# Designing a nanobody against a bacterial nucleoside phosphorylase

A loop phenylalanine, lying beside a run of strands, is the landmark of this site on bacterial pyrimidine/purine nucleoside phosphorylase. The binder is a nanobody, and numbering is sequential along each chain. All structures and outcomes here are computed, and none has been checked by experiment.

Target: MIAVNQYFEGKVKSMSFENSQGQVTSGVMDVGEYTFSTTKNELMQVICGELSVKLAGQDSYSSYPSGTEFTVAANAEFEVSVKQQTAYLCFYR

Starting nanobody: QVKLEESGGGLVQAGGSLRLSCAASGSTFGLDVMGWFRQAPGKEREFVADISVRSGITYYADSVKGRFTIYRDNYKNTVYLQMNSLKPEDTAVYYCNAARIREDIDYWGQGTQVTVSS

Predicted complex (target, then binder):
């Protein structure tokens, strides 16, 4: 069974699963500002929309529109600013 | 790994107030969100409120806005739900929830009953 997870009044919804590519999360973020932490290295792929992301140690946000990707180190915090509903995939390494 | 213990439920008359508490213990590093859901008999579990552990930003279901306030005590790793102007429709088992959002790992308490009599 595939569970749907939701956070922040449903502004972040996701489904986690495992296949030949390992552990994967597919999700959507609504318009808003979010702060997350990691325990594993993550490869984030923006599928539809755009995420503005400030990684740990950075002074400013970088834009990641549809078709782009970025990585987040394990045991880090990062901030995400979302100006339109955005879909993403996340792979854990 | 994370244990959530709720308290503060009970019986109250409509218009009254209650404060729920949820204490988190164990491996609480990496929790991103703590909050409350509720489930009335014969109904699906529904979102009530949550708070970002990192930013302190709060979110509320429309049905409780203006009446309920969620807040967190950083020293005790505890989240509270102040429920004012209670209505019979608020009668439910209230469950504490905490999550590591990036990993989709959710923790749930056993629930505390809130009963609002008319």
């Amino acid at each position: 069974m595939i569970a749907v997870n939701q956070y922040f009044e449903g502004k972040v919804k996701s489904m986690s699963f495992e296949n030949s590519q390992g552990q994967v999360t597919s999700g959507v973020m609504d318009v808003g500002e979010y702060t997350f932490s990691t325990t594993k290295n993550e490869l984030m792929q923006v599928i539809c929309g755009e995420l503005s992301v400030k990684l740990a140690g950075q002074d400013s946000y970088s834009s990641y529109p549809s078709g782009t990707e970025f990585t987040v180190a394990a045991n880090a915090e990062f901030e995400v600013s979302v100006k339109q509903q955005t879909a993403y995939l996340c792979f854990y390494r | 790994q994370v244990k959530l213990e709720e308290s503060g439920g009970g019986l109250v008359q409509a218009g009254g107030s209650l404060r729920l508490s949820c204490a988190a213990s164990g491996s609480t590093f990496g929790l991103d969100v703590m909050g409350w859901f509720r489930q009335a008999p014969g109904k699906e579990r529904e979102f009530v409120a949550d708070i970002s552990v990192r930013s302190g930003i709060t979110y509320y279901a429309d049905s409780v806005k203006g009446r309920f306030t969620i807040y967190r005590d950083n020293y005790k790793n505890t989240v509270y739900l102040q429920m004012n102007s209670l209505k019979p429709e608020d009668t439910a088992v209230y469950y504490c929830n905490a999550a590591r959002i990036r990993e989709d790992i959710d923790y749930w308490g056993q629930g505390t009953q809130v009963t609002v009599s008319s």

## 1. D104N

Binder D104, in CDR3, hydrogen-bonds to target Y7, S14 and S16 and rests against N5 and S16. How does D104N affect binding?

Predicted strength increases, and this becomes the working design. Asparagine keeps those contacts and adds hydrogen bonds to target N5. Its amide both donates and accepts, which probably suits this uncharged polar patch.

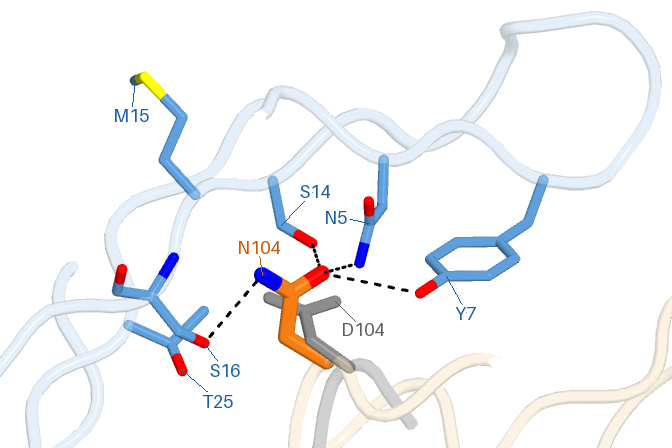
D104N beside target N5, Y7, S14 and S16, with the old side chain gray, the new one orange and target residues blue. In every panel, a dashed line is a polar contact in that particular model; the text counts only contacts that most of the models share.

## 2. A99G

Binder A99, in CDR3, lies against target Y7. Would A99G make a stronger or weaker binder?

Weaker, by prediction, so alanine stays. Glycine hardly reaches Y7, and binder N104 loses its hydrogen bond to that residue. The methyl group seems to supply useful packing.

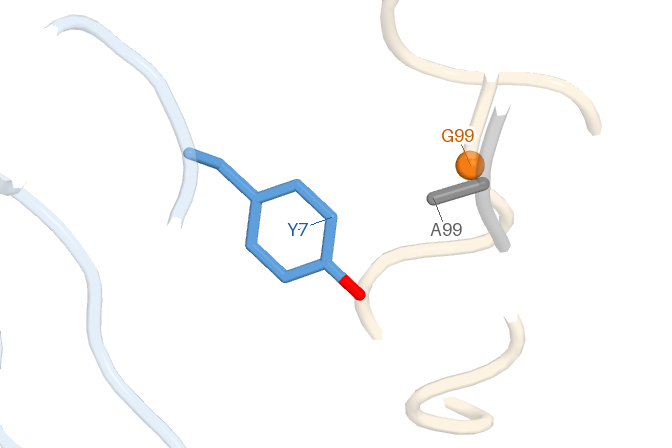
A99G next to target Y7.

## 3. Y59L

Binder Y59, in CDR2, packs against target F8 and K11. Is a colleague justified in thinking that Y59L binds more poorly?

Yes, the predicted loss is large, and tyrosine stays. No reliable pose emerges. Leucine may lack the reach and flat face needed to cover both residues.

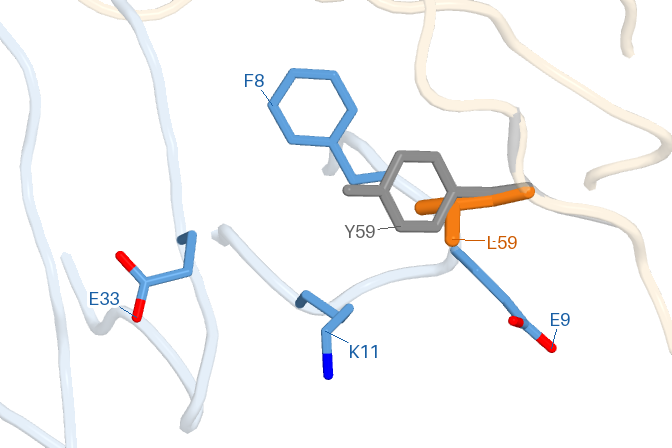
Y59L laid onto the earlier pose, near target F8 and K11.

## 4. I57R + R100E

Binder I57, in CDR2, has no steady target contact, while R100, in CDR3, grazes target T39. Would swapping in I57R + R100E improve the working design?

Yes, an improvement is predicted, and both changes carry forward. R57 only brushes target E33, and E100 still grazes T39. Binder E103 gains packing on T39 but nears the like-charged target E42, while N104 loses some hydrogen bonds. These contacts do not explain the gain, and neither change can be credited alone.

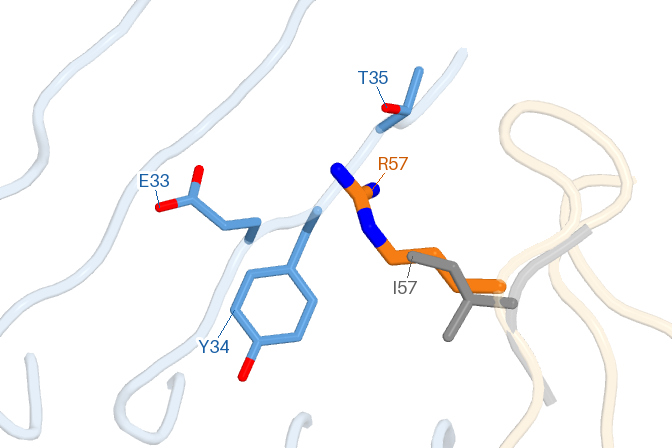
I57R near target E33, Y34 and T35.

## 5. D32E

Binder D32, in CDR1, hydrogen-bonds to the backbone and side chain of target S37. Does D32E weaken or strengthen the association?

It greatly weakens the modelled association, so aspartate remains. The variant has no dependable pose. With charge unchanged, the extra methylene probably pushes the carboxylate out of register with S37.

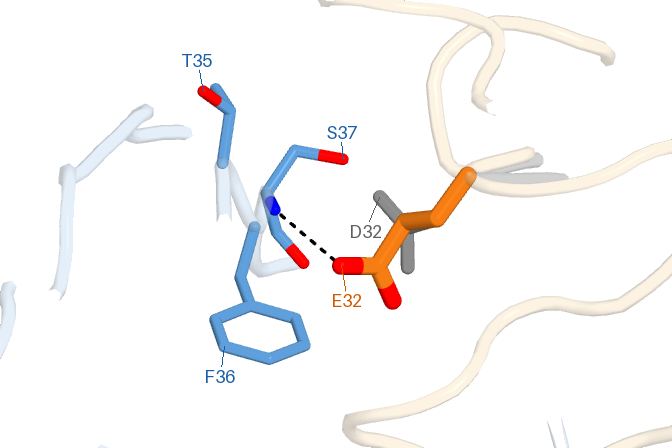
D32E beside target T35, F36 and S37.

## 6. I101D

Binder I101, in CDR3, nestles among target Y7, F8 and F36. What does I101D do to binding strength?

Predicted strength falls sharply, and isoleucine is kept. No convincing complex forms. Burying a carboxylate among aromatic rings likely costs both hydration and hydrophobic packing.

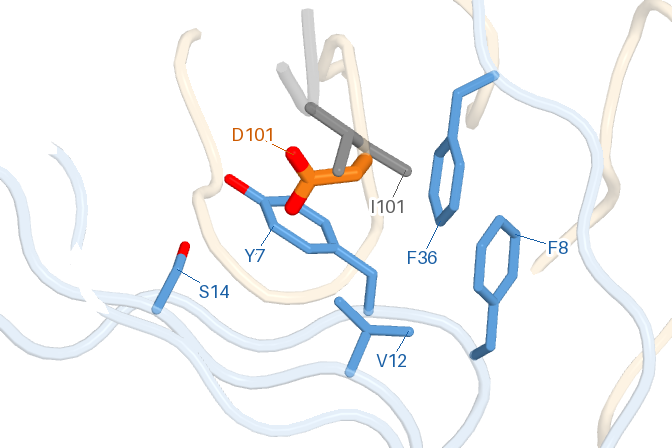
I101D laid onto the earlier pose, among target Y7, F8 and F36.

## 7. S55Y

Binder S55, in CDR2, just skims target T35. Is the S55Y variant a stronger or weaker binder?

It is predicted to be weaker and is set aside. Tyrosine packs against T35, and binder D32 gains contact with target F36. The contacts leave the decline unexplained, a reminder that touching more surface need not help.

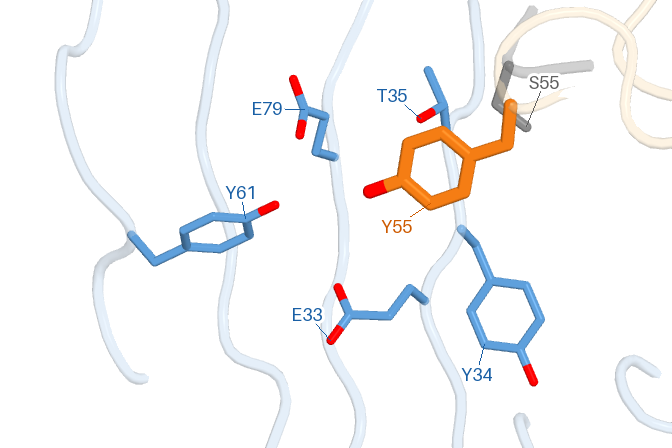
S55Y near target E33, Y34 and T35.

## 8. D50S + R54T

In CDR2, binder D50 packs against target F8 and hydrogen-bonds to its backbone. Binder R54 lies on target T35 and E77, hydrogen-bonds to S37 and forms a salt bridge with E77. Does D50S + R54T bind more poorly, as a colleague suspects?

Yes, far more poorly in the prediction, and neither change is kept. The pose becomes uncertain. The shorter, neutral side chains may fall short of their partners, but this variant cannot apportion the loss.

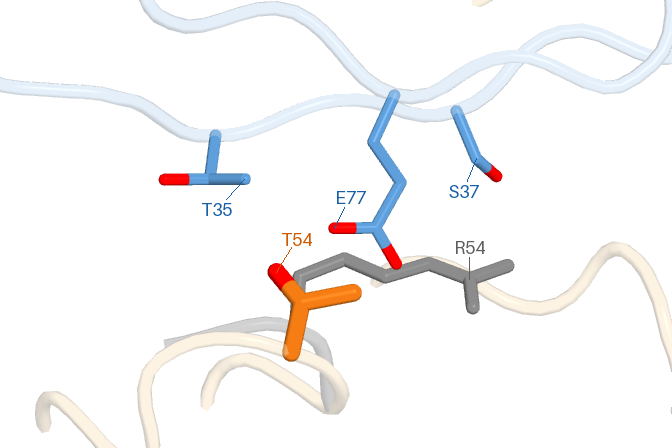
R54T laid onto the earlier pose, near target T35, S37 and E77.

## 9. L31M + R102P

Binder L31, in CDR1, makes no lasting target contact. R102, in CDR3, packs against target F36, E42, M44 and F78, forms a salt bridge with E42, and hydrogen-bonds to Y88 and, through backbone, to Y92. Would adopting L31M + R102P improve binding?

Yes, predicted binding improves, and the pair joins the working design. M31 also lacks steady contact. P102 retains F36, F78 and the Y92 bond but gives up the rest, while binder E100 gains a hydrogen bond to target T39. Proline may stiffen the loop in a useful shape, though its effect is not isolated.

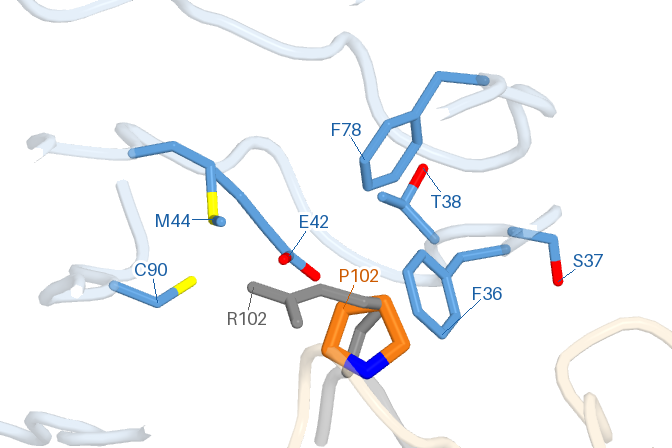
R102P near target F36, E42, M44 and F78.

## 10. F29S + E100N

Binder F29, in CDR1, rests on target N75, and E100 hydrogen-bonds to target T39. Does F29S + E100N strengthen or weaken the association?

It weakens the predicted association considerably, and both changes are dropped. S29 leaves N75 and scarcely meets target S37, while N100 bonds to the S37 backbone instead of T39. Losing the ring's packing, the T39 bond or both may outweigh the new hydrogen bonds.

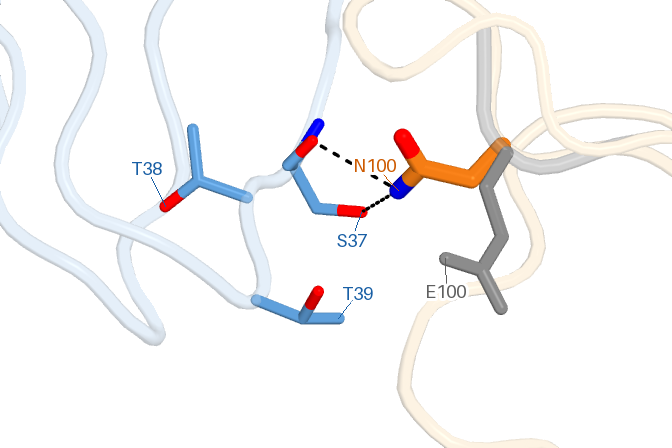
E100N beside target S37, T38 and T39.

## 11. A99Y + E100Y

In CDR3, binder A99 touches target Y7 and E100 bonds to target T39. What is the impact of A99Y + E100Y?

Computed binding strength drops steeply, so the working design stands. No trustworthy pose is found. Adjacent bulky rings may crowd the loop, though either could be responsible.

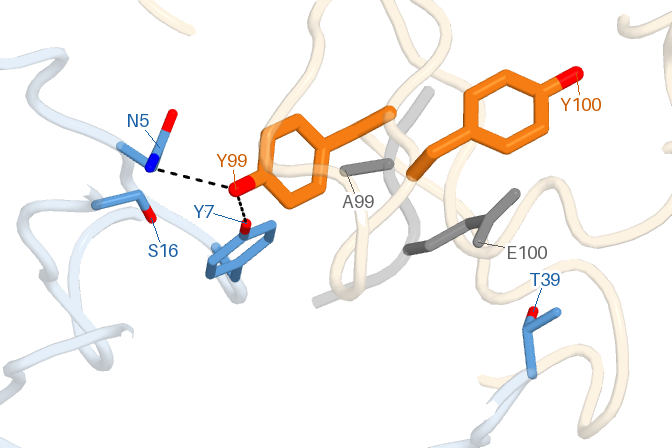
A99Y + E100Y near target N5, Y7 and T39.

## 12. D106N

Binder D106, in CDR3, packs against target N5 and Y7 and hydrogen-bonds to Y7. Would you call D106N stronger or weaker?

Stronger, as modelled, and it becomes the working design. Asparagine keeps the bond and packing with Y7 but adds no contact. A neutral amide may simply be easier to shield from water here than a carboxylate.

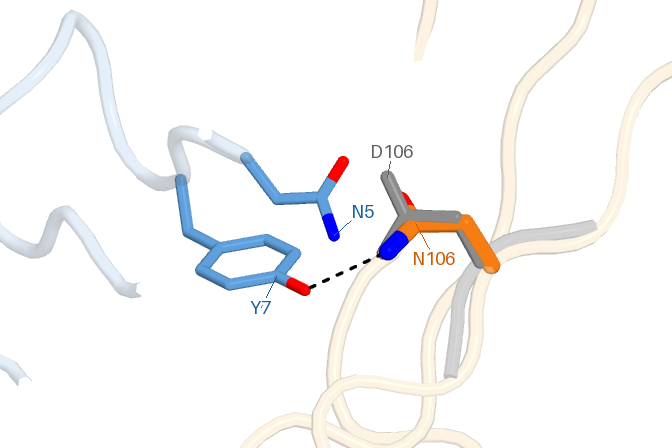
D106N beside target N5 and Y7.

## 13. D50K

Binder D50, in CDR2, sits against target F8 and hydrogen-bonds to its backbone. Is a colleague's hunch that D50K binds more poorly borne out?

Yes, predicted binding is much poorer, and aspartate stays. The variant finds no settled pose. Lysine is longer and cannot accept a hydrogen bond with its charged tip, so it probably fits this loop badly.

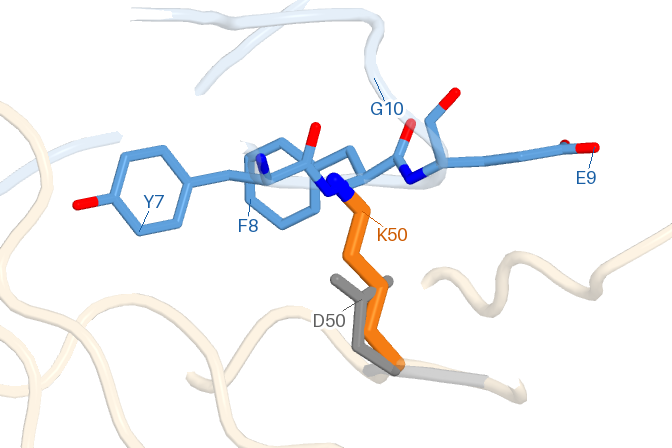
D50K laid onto the earlier pose, near target F8 and E9.

## 14. D32L + N106S

Binder D32, in CDR1, touches target F36 and hydrogen-bonds to S37. N106, in CDR3, packs against and bonds to target Y7. Would switching to D32L + N106S be an improvement?

No, a major setback is predicted, and neither change is retained. No credible pose results. Leucine's side chain cannot make the S37 bonds, which fits the sensitivity seen with D32E, but the shorter serine may also contribute.

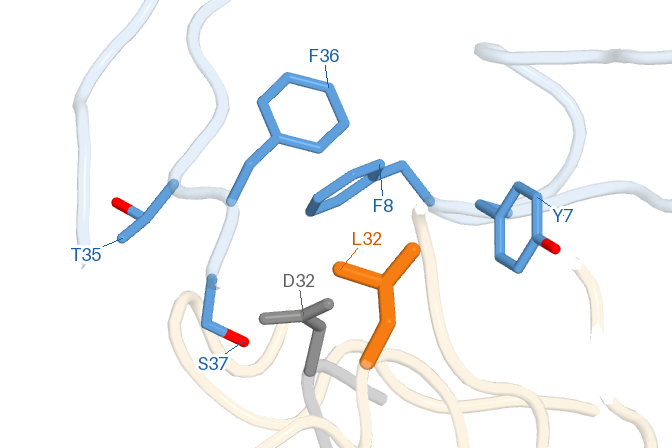
D32L near target T35, F36 and S37.

## 15. P102L + N104T

In CDR3, binder P102 packs against target F36 and F78 and makes a backbone hydrogen bond to Y92. N104 hydrogen-bonds to target N5, Y7, S14 and S16 and touches N5 and T25. Does P102L + N104T weaken or strengthen the association?

It weakens it in the prediction, so both changes are discarded. Leucine preserves proline's contacts, while threonine keeps only the S16 hydrogen bond and packs on S16 and T25. The thinner polar network is a plausible cause, although added loop flexibility could matter too.

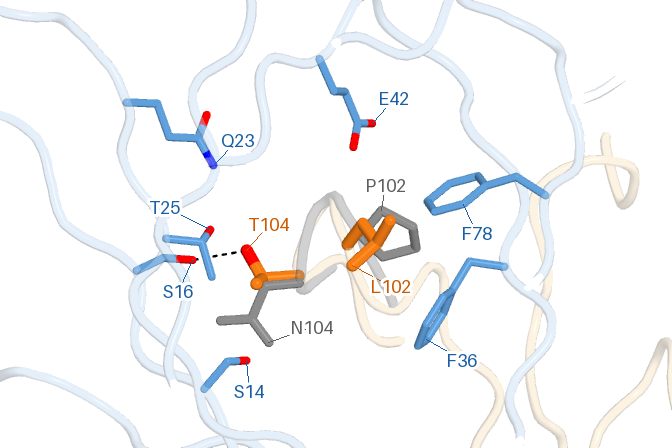
P102L + N104T near target S14, S16, F36 and F78.

## 16. D50E

Binder D50, in CDR2, both packs against target F8 and bonds to its backbone. How does D50E alter binding strength?

Predicted strength decreases greatly, and aspartate is retained. Glutamate keeps the hydrogen bond but loses the packing. Binder S52 also loses contact with target F8, Y59 with target K11, and framework F37 with target Q6. The longer side chain probably holds the surfaces apart.

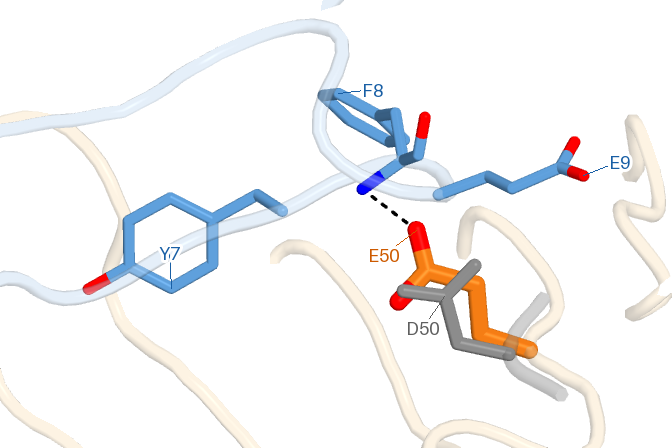
D50E beside target Y7, F8 and E9.

## What this target wants

The best design carries L31M + I57R + R100E + R102P + D104N + D106N and is predicted to bind far better than the start, with a confidently modelled interface.

Its sequence: QVKLEESGGGLVQAGGSLRLSCAASGSTFGMDVMGWFRQAPGKEREFVADISVRSGRTYYADSVKGRFTIYRDNYKNTVYLQMNSLKPEDTAVYYCNAAEIPENINYWGQGTQVTVSS

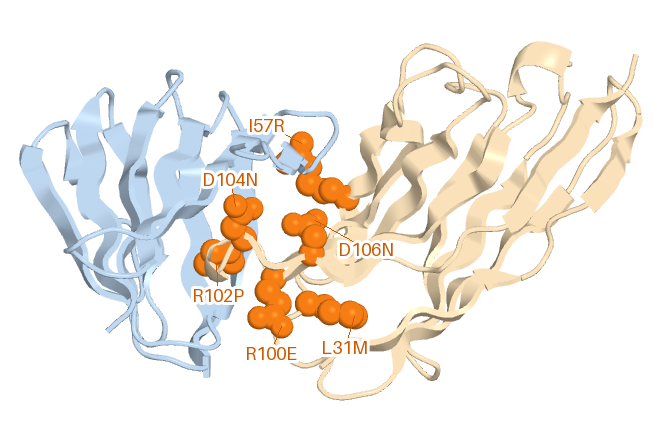
The final complex, with the target pale blue, the binder pale orange and side chains that differ from the start as orange spheres.

The predictions favor close packing around target Y7, F8 and F36, with a hydrophobic residue at binder 101, an aromatic ring at 59 and alanine over glycine at 99. They favor short aspartates at binder 32 and 50, bonding to target S37 and the F8 backbone. Along the polar strands around target N5, Y7, S14 and S16, they prefer asparagine to aspartate at binder 104 and 106. Support for binder F29, R54, E100 and P102 is less direct, because those positions change only in pairs.

The same predictions argue against lengthening either aspartate, placing a charge at binder 101, or adding tyrosine at 55 or at 99 and 100 together.